Client: The target is a bacterial response regulator receiver domain-containing protein: MVQAPTLLLIDDDADDQEIFSIALQNISTLIRFVISDNCKEALEKLTKDKMFKPDFIFLDLNMPGMSGSQCLAEIKKQKRLKHIPVIIYTTSSGQRDKEETKKLGANYFLTKPTDINKLITILKKILSGEEKFVEAQ

The starting antibody Fv is: VH: EVQLVQSGAEVKKPGSSVKVSCKASGGTFRRSIISWVRQAPGQGLEWMGGIFPLLDLLNYAQKFQGRVTITADESTSTAYMELSSLRSEDTAVYYCARLPFALDTFPIWGQGTLVTVSS VL: NFMLTQPHSVSESPGKTVTISCTRSSGSIDNSPVYWYQQRPGSAPTTVIYRANKRPSGVPDRFSGSIDSSSNSASLTISGLKTEDEADYYCQSLEILILLQVFGGGTKLTVL

Here is the predicted structure of the unmutated complex.
């Protein structure tokens, strides 16, 4: 029996957190997800519990305190964590953000869709492996 | 603690309308479906329709299309259900329910509103 | 649209186990939230199972929920039956994005 994937979402926006949750529940009730409101909380979970290893990390760039780019850098410094796929999940669509996060080791850059059906479609592709290193838009 | 408090019981004449309110406290109103369900004496639960402010969604059960209007006021965390052209078979207890999707949350029901339609 | 079918009634003795089925007529039961509600006479429904198999705090662990993909059904199981479990039980499933909500017809549980 293949164990269901575990996703970590790092995003401080409660509406975006809820939309992400609804999209995942529309894909499968077996997917497990953990939400962190900020990078510090996420890093504490990731570093203190060595049994916690999400299959994907979705990371918003625009958060108070430690920025998403700083968070990405900290994750990629950790030998145990650097191989976890990190998908940038943000309202930003700027080319500089895409280039900077790619240099820091992000696997995909996903501008938050305004349509939940588009989000569901993209998430299905990411979770199936079709969008490994291709920008999902 | 999340609670739903509904407006009080009503007695109505056939052909009139009723508007029931459902005020949510303690939770995030916009991030849940507010569902309207009625139960006639001795009968099961019958879905009437629902509203989901976060996604700007609204839908009605086909049986009630044209007679039911569901609205929400996010500023007061209150949902409303209005049923028009009342008949005696509309006598029922009318419930609102909040269906959330955040982790470790579950549906909560209002206390119910008895609507009696009598000549 | 789809239907959810429940047995009309079930009965069992105190201390025993009962299972109430909820069969979905079309579309996969796996891909939609499933809820179970308990309703005692004169009271509003209360949630005993959400997201197919989770219990709200305060619901005894003798209540459990499950999904059987092969029969396209959900089940509510109550072990160690007590007389206070006597109630009507409803399953519900929904299609979130179109707000379609469907209730089963309800099952009257009698504890003899």

Where do they meet?

Consultant: Mainly along a target helix bearing acidic D15 and E18, hydrophobic I22 and polar Q25, with F33 and I116 nearby. Binder residues are marked heavy or light, and unmarked ones are the target's; numbering is sequential along each chain. All structures and binding changes here are computed predictions, not laboratory measurements.

Client: What does light S32→E do in CDR-L1?

Consultant: Predicted affinity is lower. The serine only grazes T29, and the glutamate variant cannot be placed reliably, so the contacts offer no explanation. Serine stays.

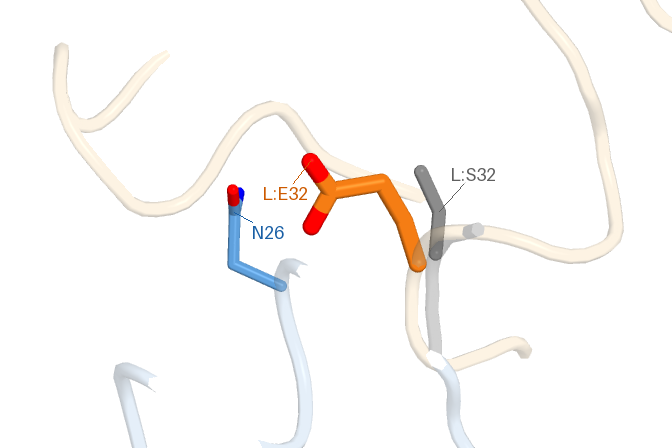
Light S32→E near target N26, with the old side chain gray, the new one orange and target residues blue. Dashes in these pictures mark polar contacts in a single prediction; the text counts only contacts that most of the models share.

Client: And heavy P100→R, in CDR-H3?

Consultant: Predicted affinity is much higher. Proline hardly reaches E18, whereas arginine forms a salt bridge with it. Heavy F101 also gains packing against Q25 while losing a backbone hydrogen bond to S21. The new charge pair probably drives the gain, and this becomes the best design so far.

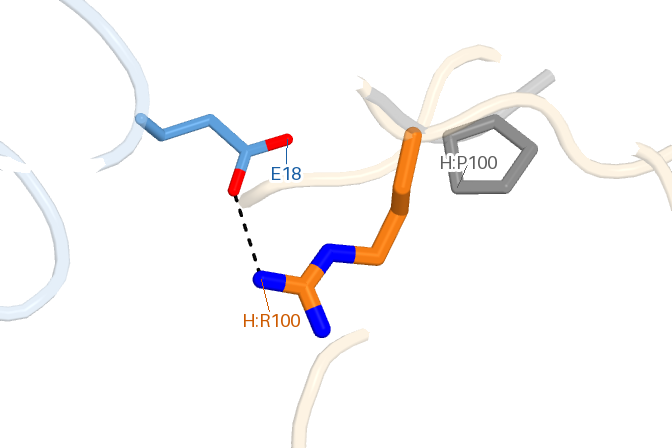
Heavy P100→R beside target E18.

Client: What about light S32→L?

Consultant: Predicted affinity is about the same. Leucine, like serine, merely brushes T29. Contacts elsewhere come and go without apparent net benefit, and the swap is not kept.

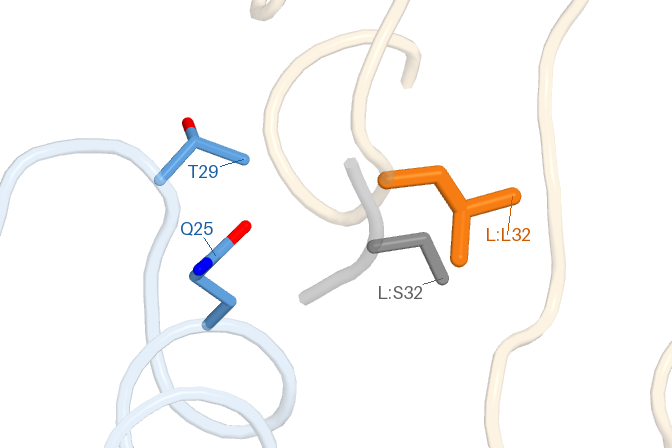
Light S32→L with target Q25 and T29.

Client: How does heavy F101→R fare in CDR-H3?

Consultant: It gives far lower predicted affinity. Phenylalanine lies against I22 and Q25, its backbone hydrogen-bonding to E18 and Q25. Arginine holds Q25 but loses I22 and E18, and light-chain contacts slip too. A charged group seems a poor cover for I22, so phenylalanine stays.

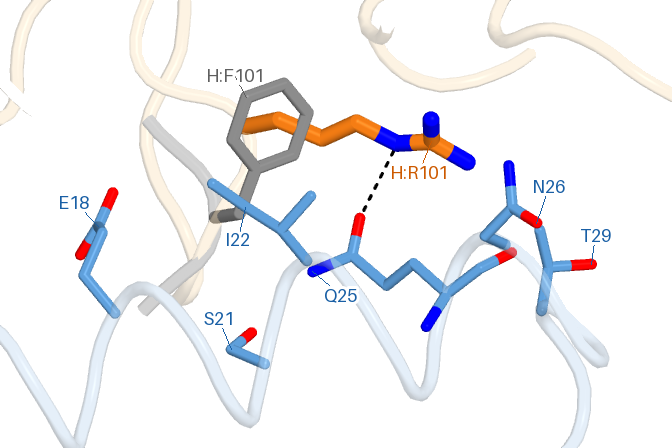
Heavy F101→R among target E18, I22 and Q25.

Client: And light I96→F, in CDR-L3?

Consultant: Predicted affinity is much lower. Both side chains rest against I22, and phenylalanine adds N26, so the contacts alone don't explain it. Perhaps the ring fits this space poorly. Isoleucine is retained.

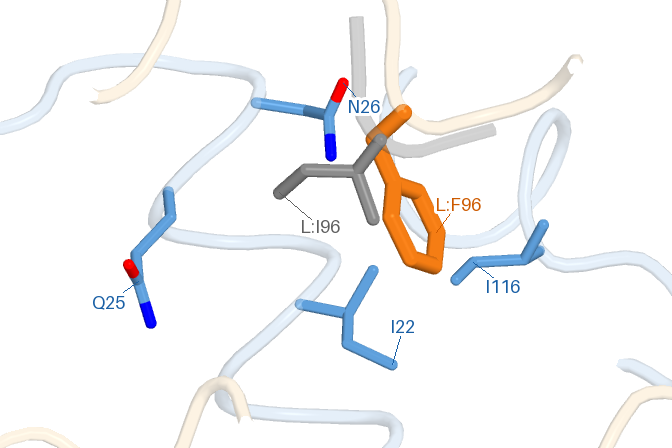
Light I96→F with target I22, Q25, N26 and I116.

Client: What happens with heavy L103→G in CDR-H3?

Consultant: Predicted affinity is higher, making this the best design so far. Leucine packs against F33 on a target strand, while glycine only skims F33 and I35. No new interaction accounts for the gain; the loop may settle more easily without the leucine.

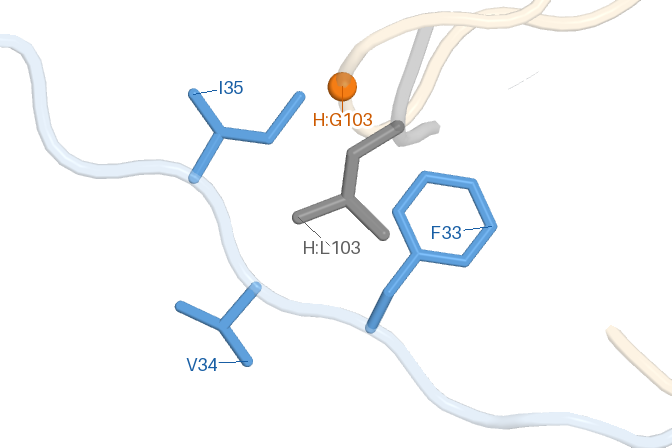
Heavy L103→G beside target F33, V34 and I35.

Client: And light Q101→G, in CDR-L3?

Consultant: Predicted affinity is essentially unchanged. Neither residue holds a lasting contact with the target, and glutamine stays.

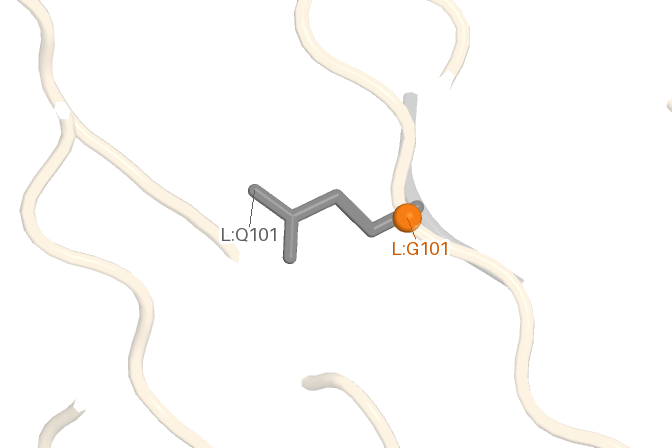
Light Q101→G, with no target residue close enough to show.

Client: Suppose heavy R30→F, heavy F52→L and light P33→R come together?

Consultant: That variant has far lower predicted affinity and is dropped. Heavy position 30 in CDR-H1 loses its salt bridge to D15, and heavy 52 in CDR-H2 lets go of I22. Light 33 in CDR-L1 trades packing against Q25 for a salt bridge to E18, while other light-chain contacts disappear. The new bridge apparently cannot offset the losses, though no single swap can be blamed.

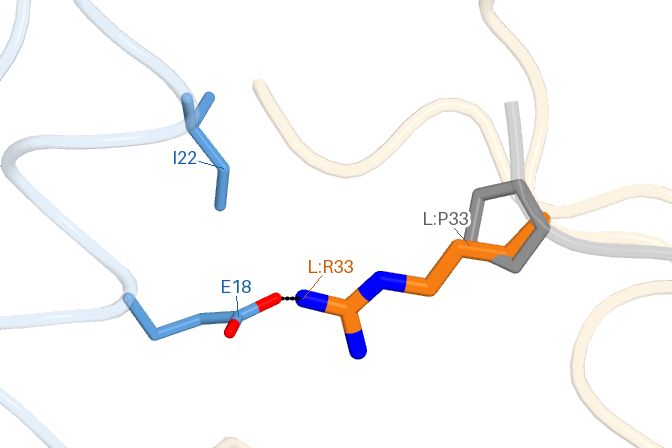
Light P33→R near target E18 and I22, with the old binder laid onto the new pose.

Client: What about heavy I33→L and heavy L99→Y with light D30→L?

Consultant: Together they give higher predicted affinity, and all three enter the best design so far. Light 30 in CDR-L1 keeps its backbone hydrogen bond with T29 and now packs against the target's L30. Neither heavy position, in CDR-H1 and CDR-H3, steadily touches the target before or after. The leucine pairing may outweigh a few contacts lost elsewhere, but the credit cannot be separated.

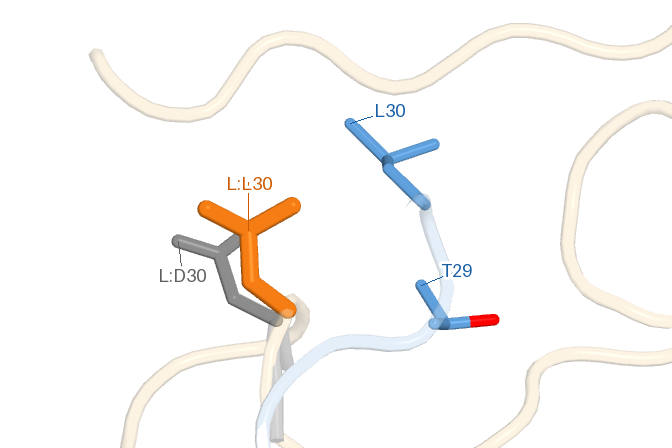
Light D30→L with target T29 and L30.

Client: And heavy R30→Y alone?

Consultant: Predicted affinity holds about level. The D15 salt bridge gives way to a glancing contact, while heavy A102 regains a backbone hydrogen bond to E18. That bridge thus looks dispensable here, although arginine stays.

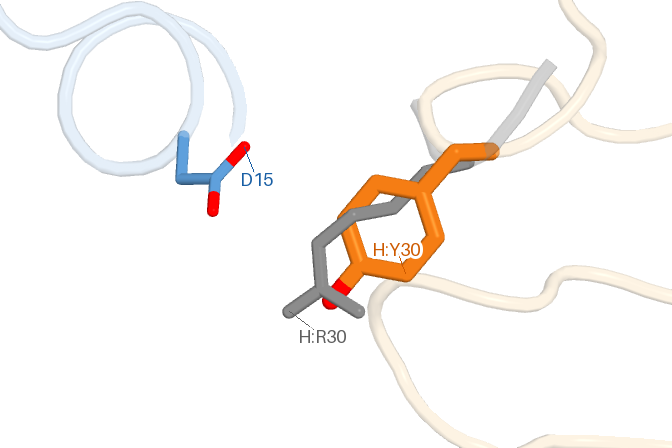
Heavy R30→Y beside target D15.

Client: How about heavy L54→Y, heavy G103→Q and light L97→I?

Consultant: Predicted affinity is lower, so none is kept. In CDR-H2, tyrosine retains leucine's packing against D15 and E18, hydrogen-bonds to D15 and reaches I19 and I22. Glutamine bonds to the I35 backbone, and isoleucine in CDR-L3 adds I120 to N26 and I116. However, heavy R100 and heavy A102 lose packing around E18, which may matter more than those additions.

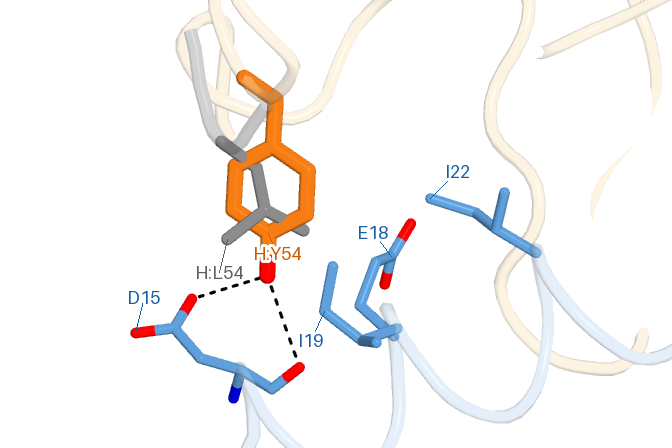
Heavy L54→Y among target D15, E18, I19 and I22.

Client: What does light Q101→S do?

Consultant: It leaves predicted affinity about where it was. This position still sits off the interface, and the light-chain contacts gained elsewhere bring no clear benefit. Glutamine remains.

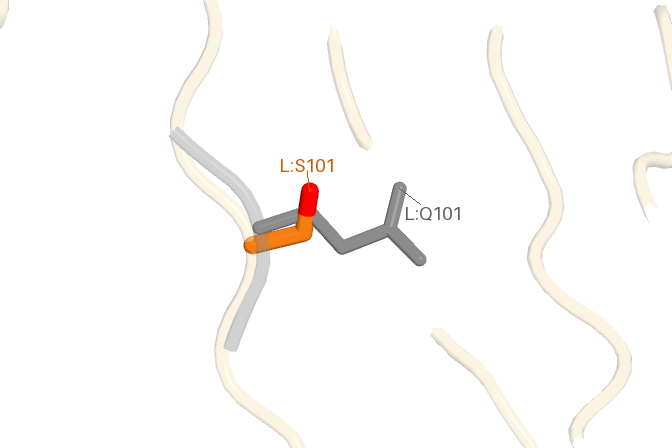
Light Q101→S, with no target residue near enough to draw.

Client: And light S32→G?

Consultant: There is no real change in predicted affinity. Glycine grazes Q25 and T29 as serine does, though light P33 loses its packing against Q25. Serine stays, but its side chain seems to contribute little.

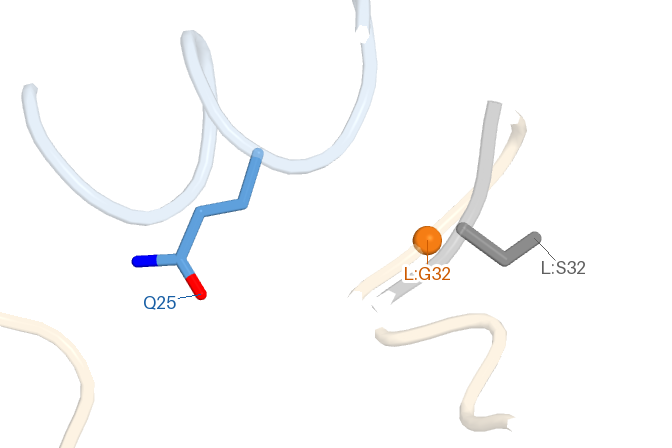
Light S32→G near target Q25.

Client: What of its neighbour, light N31→L?

Consultant: Predicted affinity is similar. Either residue only brushes Q25, N26 and I27, so leucine presumably finds little to bury itself against. Asparagine is retained.

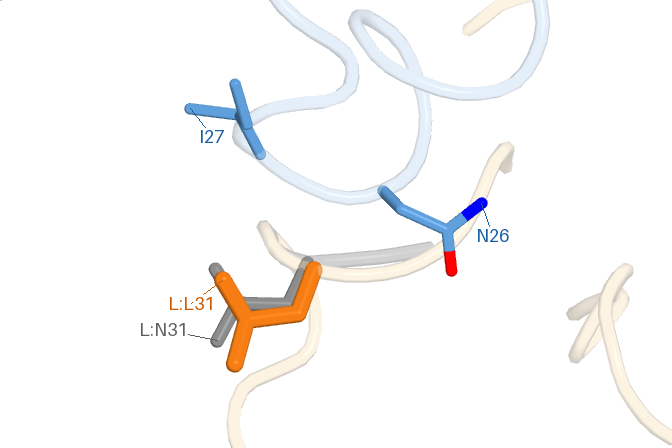
Light N31→L with target N26 and I27.

Client: And heavy F101→K, heavy A102→F and light N31→Y together?

Consultant: Predicted affinity is far lower, and the variant is set aside. Lysine scarcely meets E18. The new phenylalanine, replacing an alanine that packs against Q17 and E18, takes over the I22 contact and the backbone bonds to E18 and Q25. Heavy R100 loses its salt bridge, while the tyrosine stays peripheral. This suggests CDR-H3 shifts by a residue, covering I22 at the expense of the charge pair.

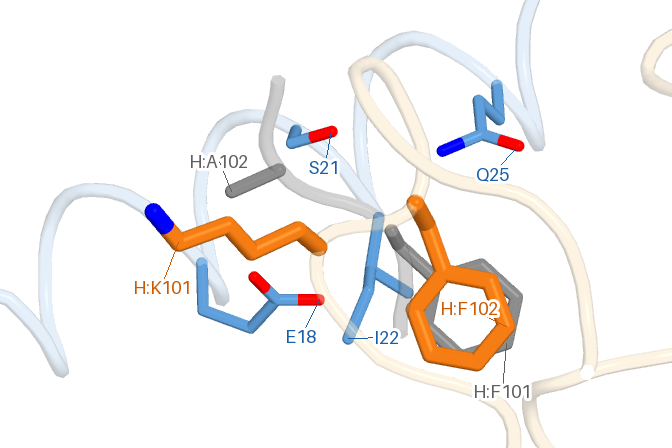
Heavy A102→F and heavy F101→K near target E18, S21, I22 and Q25, with the old binder laid onto the new pose.

Client: What about heavy L54→G?

Consultant: Predicted affinity is lower. Leucine lies against D15 and E18, and glycine holds neither. A regained backbone bond from heavy A102 to E18 apparently cannot replace that packing, so leucine stays.

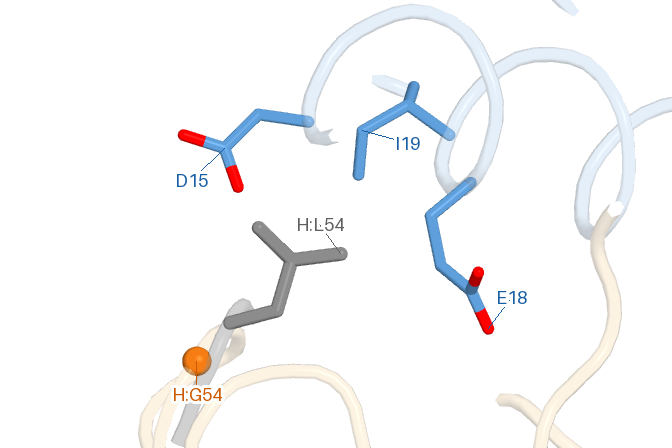
Heavy L54→G with target D15, E18 and I19.

Client: Which design is best overall?

Consultant: The one carrying heavy I33→L, heavy L99→Y, heavy P100→R, heavy L103→G and light D30→L. Its interface is confidently modelled, and its predicted affinity is far higher than the start's: VH: EVQLVQSGAEVKKPGSSVKVSCKASGGTFRRSLISWVRQAPGQGLEWMGGIFPLLDLLNYAQKFQGRVTITADESTSTAYMELSSLRSEDTAVYYCARYRFAGDTFPIWGQGTLVTVSS VL: NFMLTQPHSVSESPGKTVTISCTRSSGSILNSPVYWYQQRPGSAPTTVIYRANKRPSGVPDRFSGSIDSSSNSASLTISGLKTEDEADYYCQSLEILILLQVFGGGTKLTVL

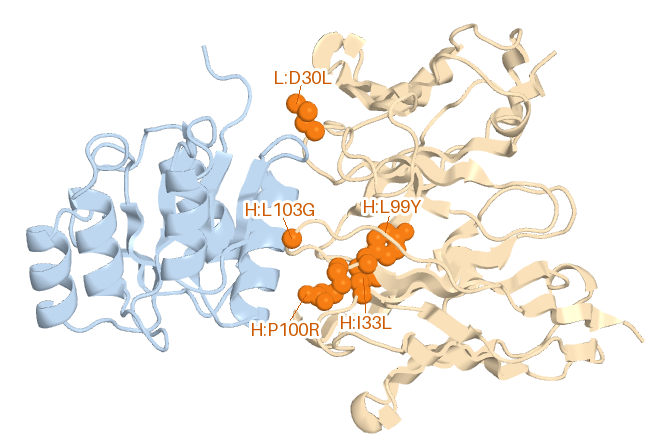
The whole final complex, target pale blue and binder pale orange, with side chains that differ from the start as orange spheres.

Client: So what does this target want from a binder?

Consultant: The predictions favor a CDR-H3 with arginine at heavy 100 to pair with E18, phenylalanine at heavy 101 over I22 and Q25, and glycine rather than leucine at heavy 103. Around it, they favor aliphatic side chains: leucine at heavy 54 against D15 and E18, and isoleucine at light 96 against I22. Heavy F52 on I22 and light L30 on the target's L30 have support only from combined swaps. Heavy R31 pairs with D15 and light R51 meets Q25 and F33, but neither is varied.

Light 31, 32 and 101 offer no predicted gain from the swaps tried. The things to avoid are a positive charge replacing heavy F101, phenylalanine at light 96, glutamate at light 32, glycine at heavy 54, and combinations that add contacts while loosening CDR-H3 from E18.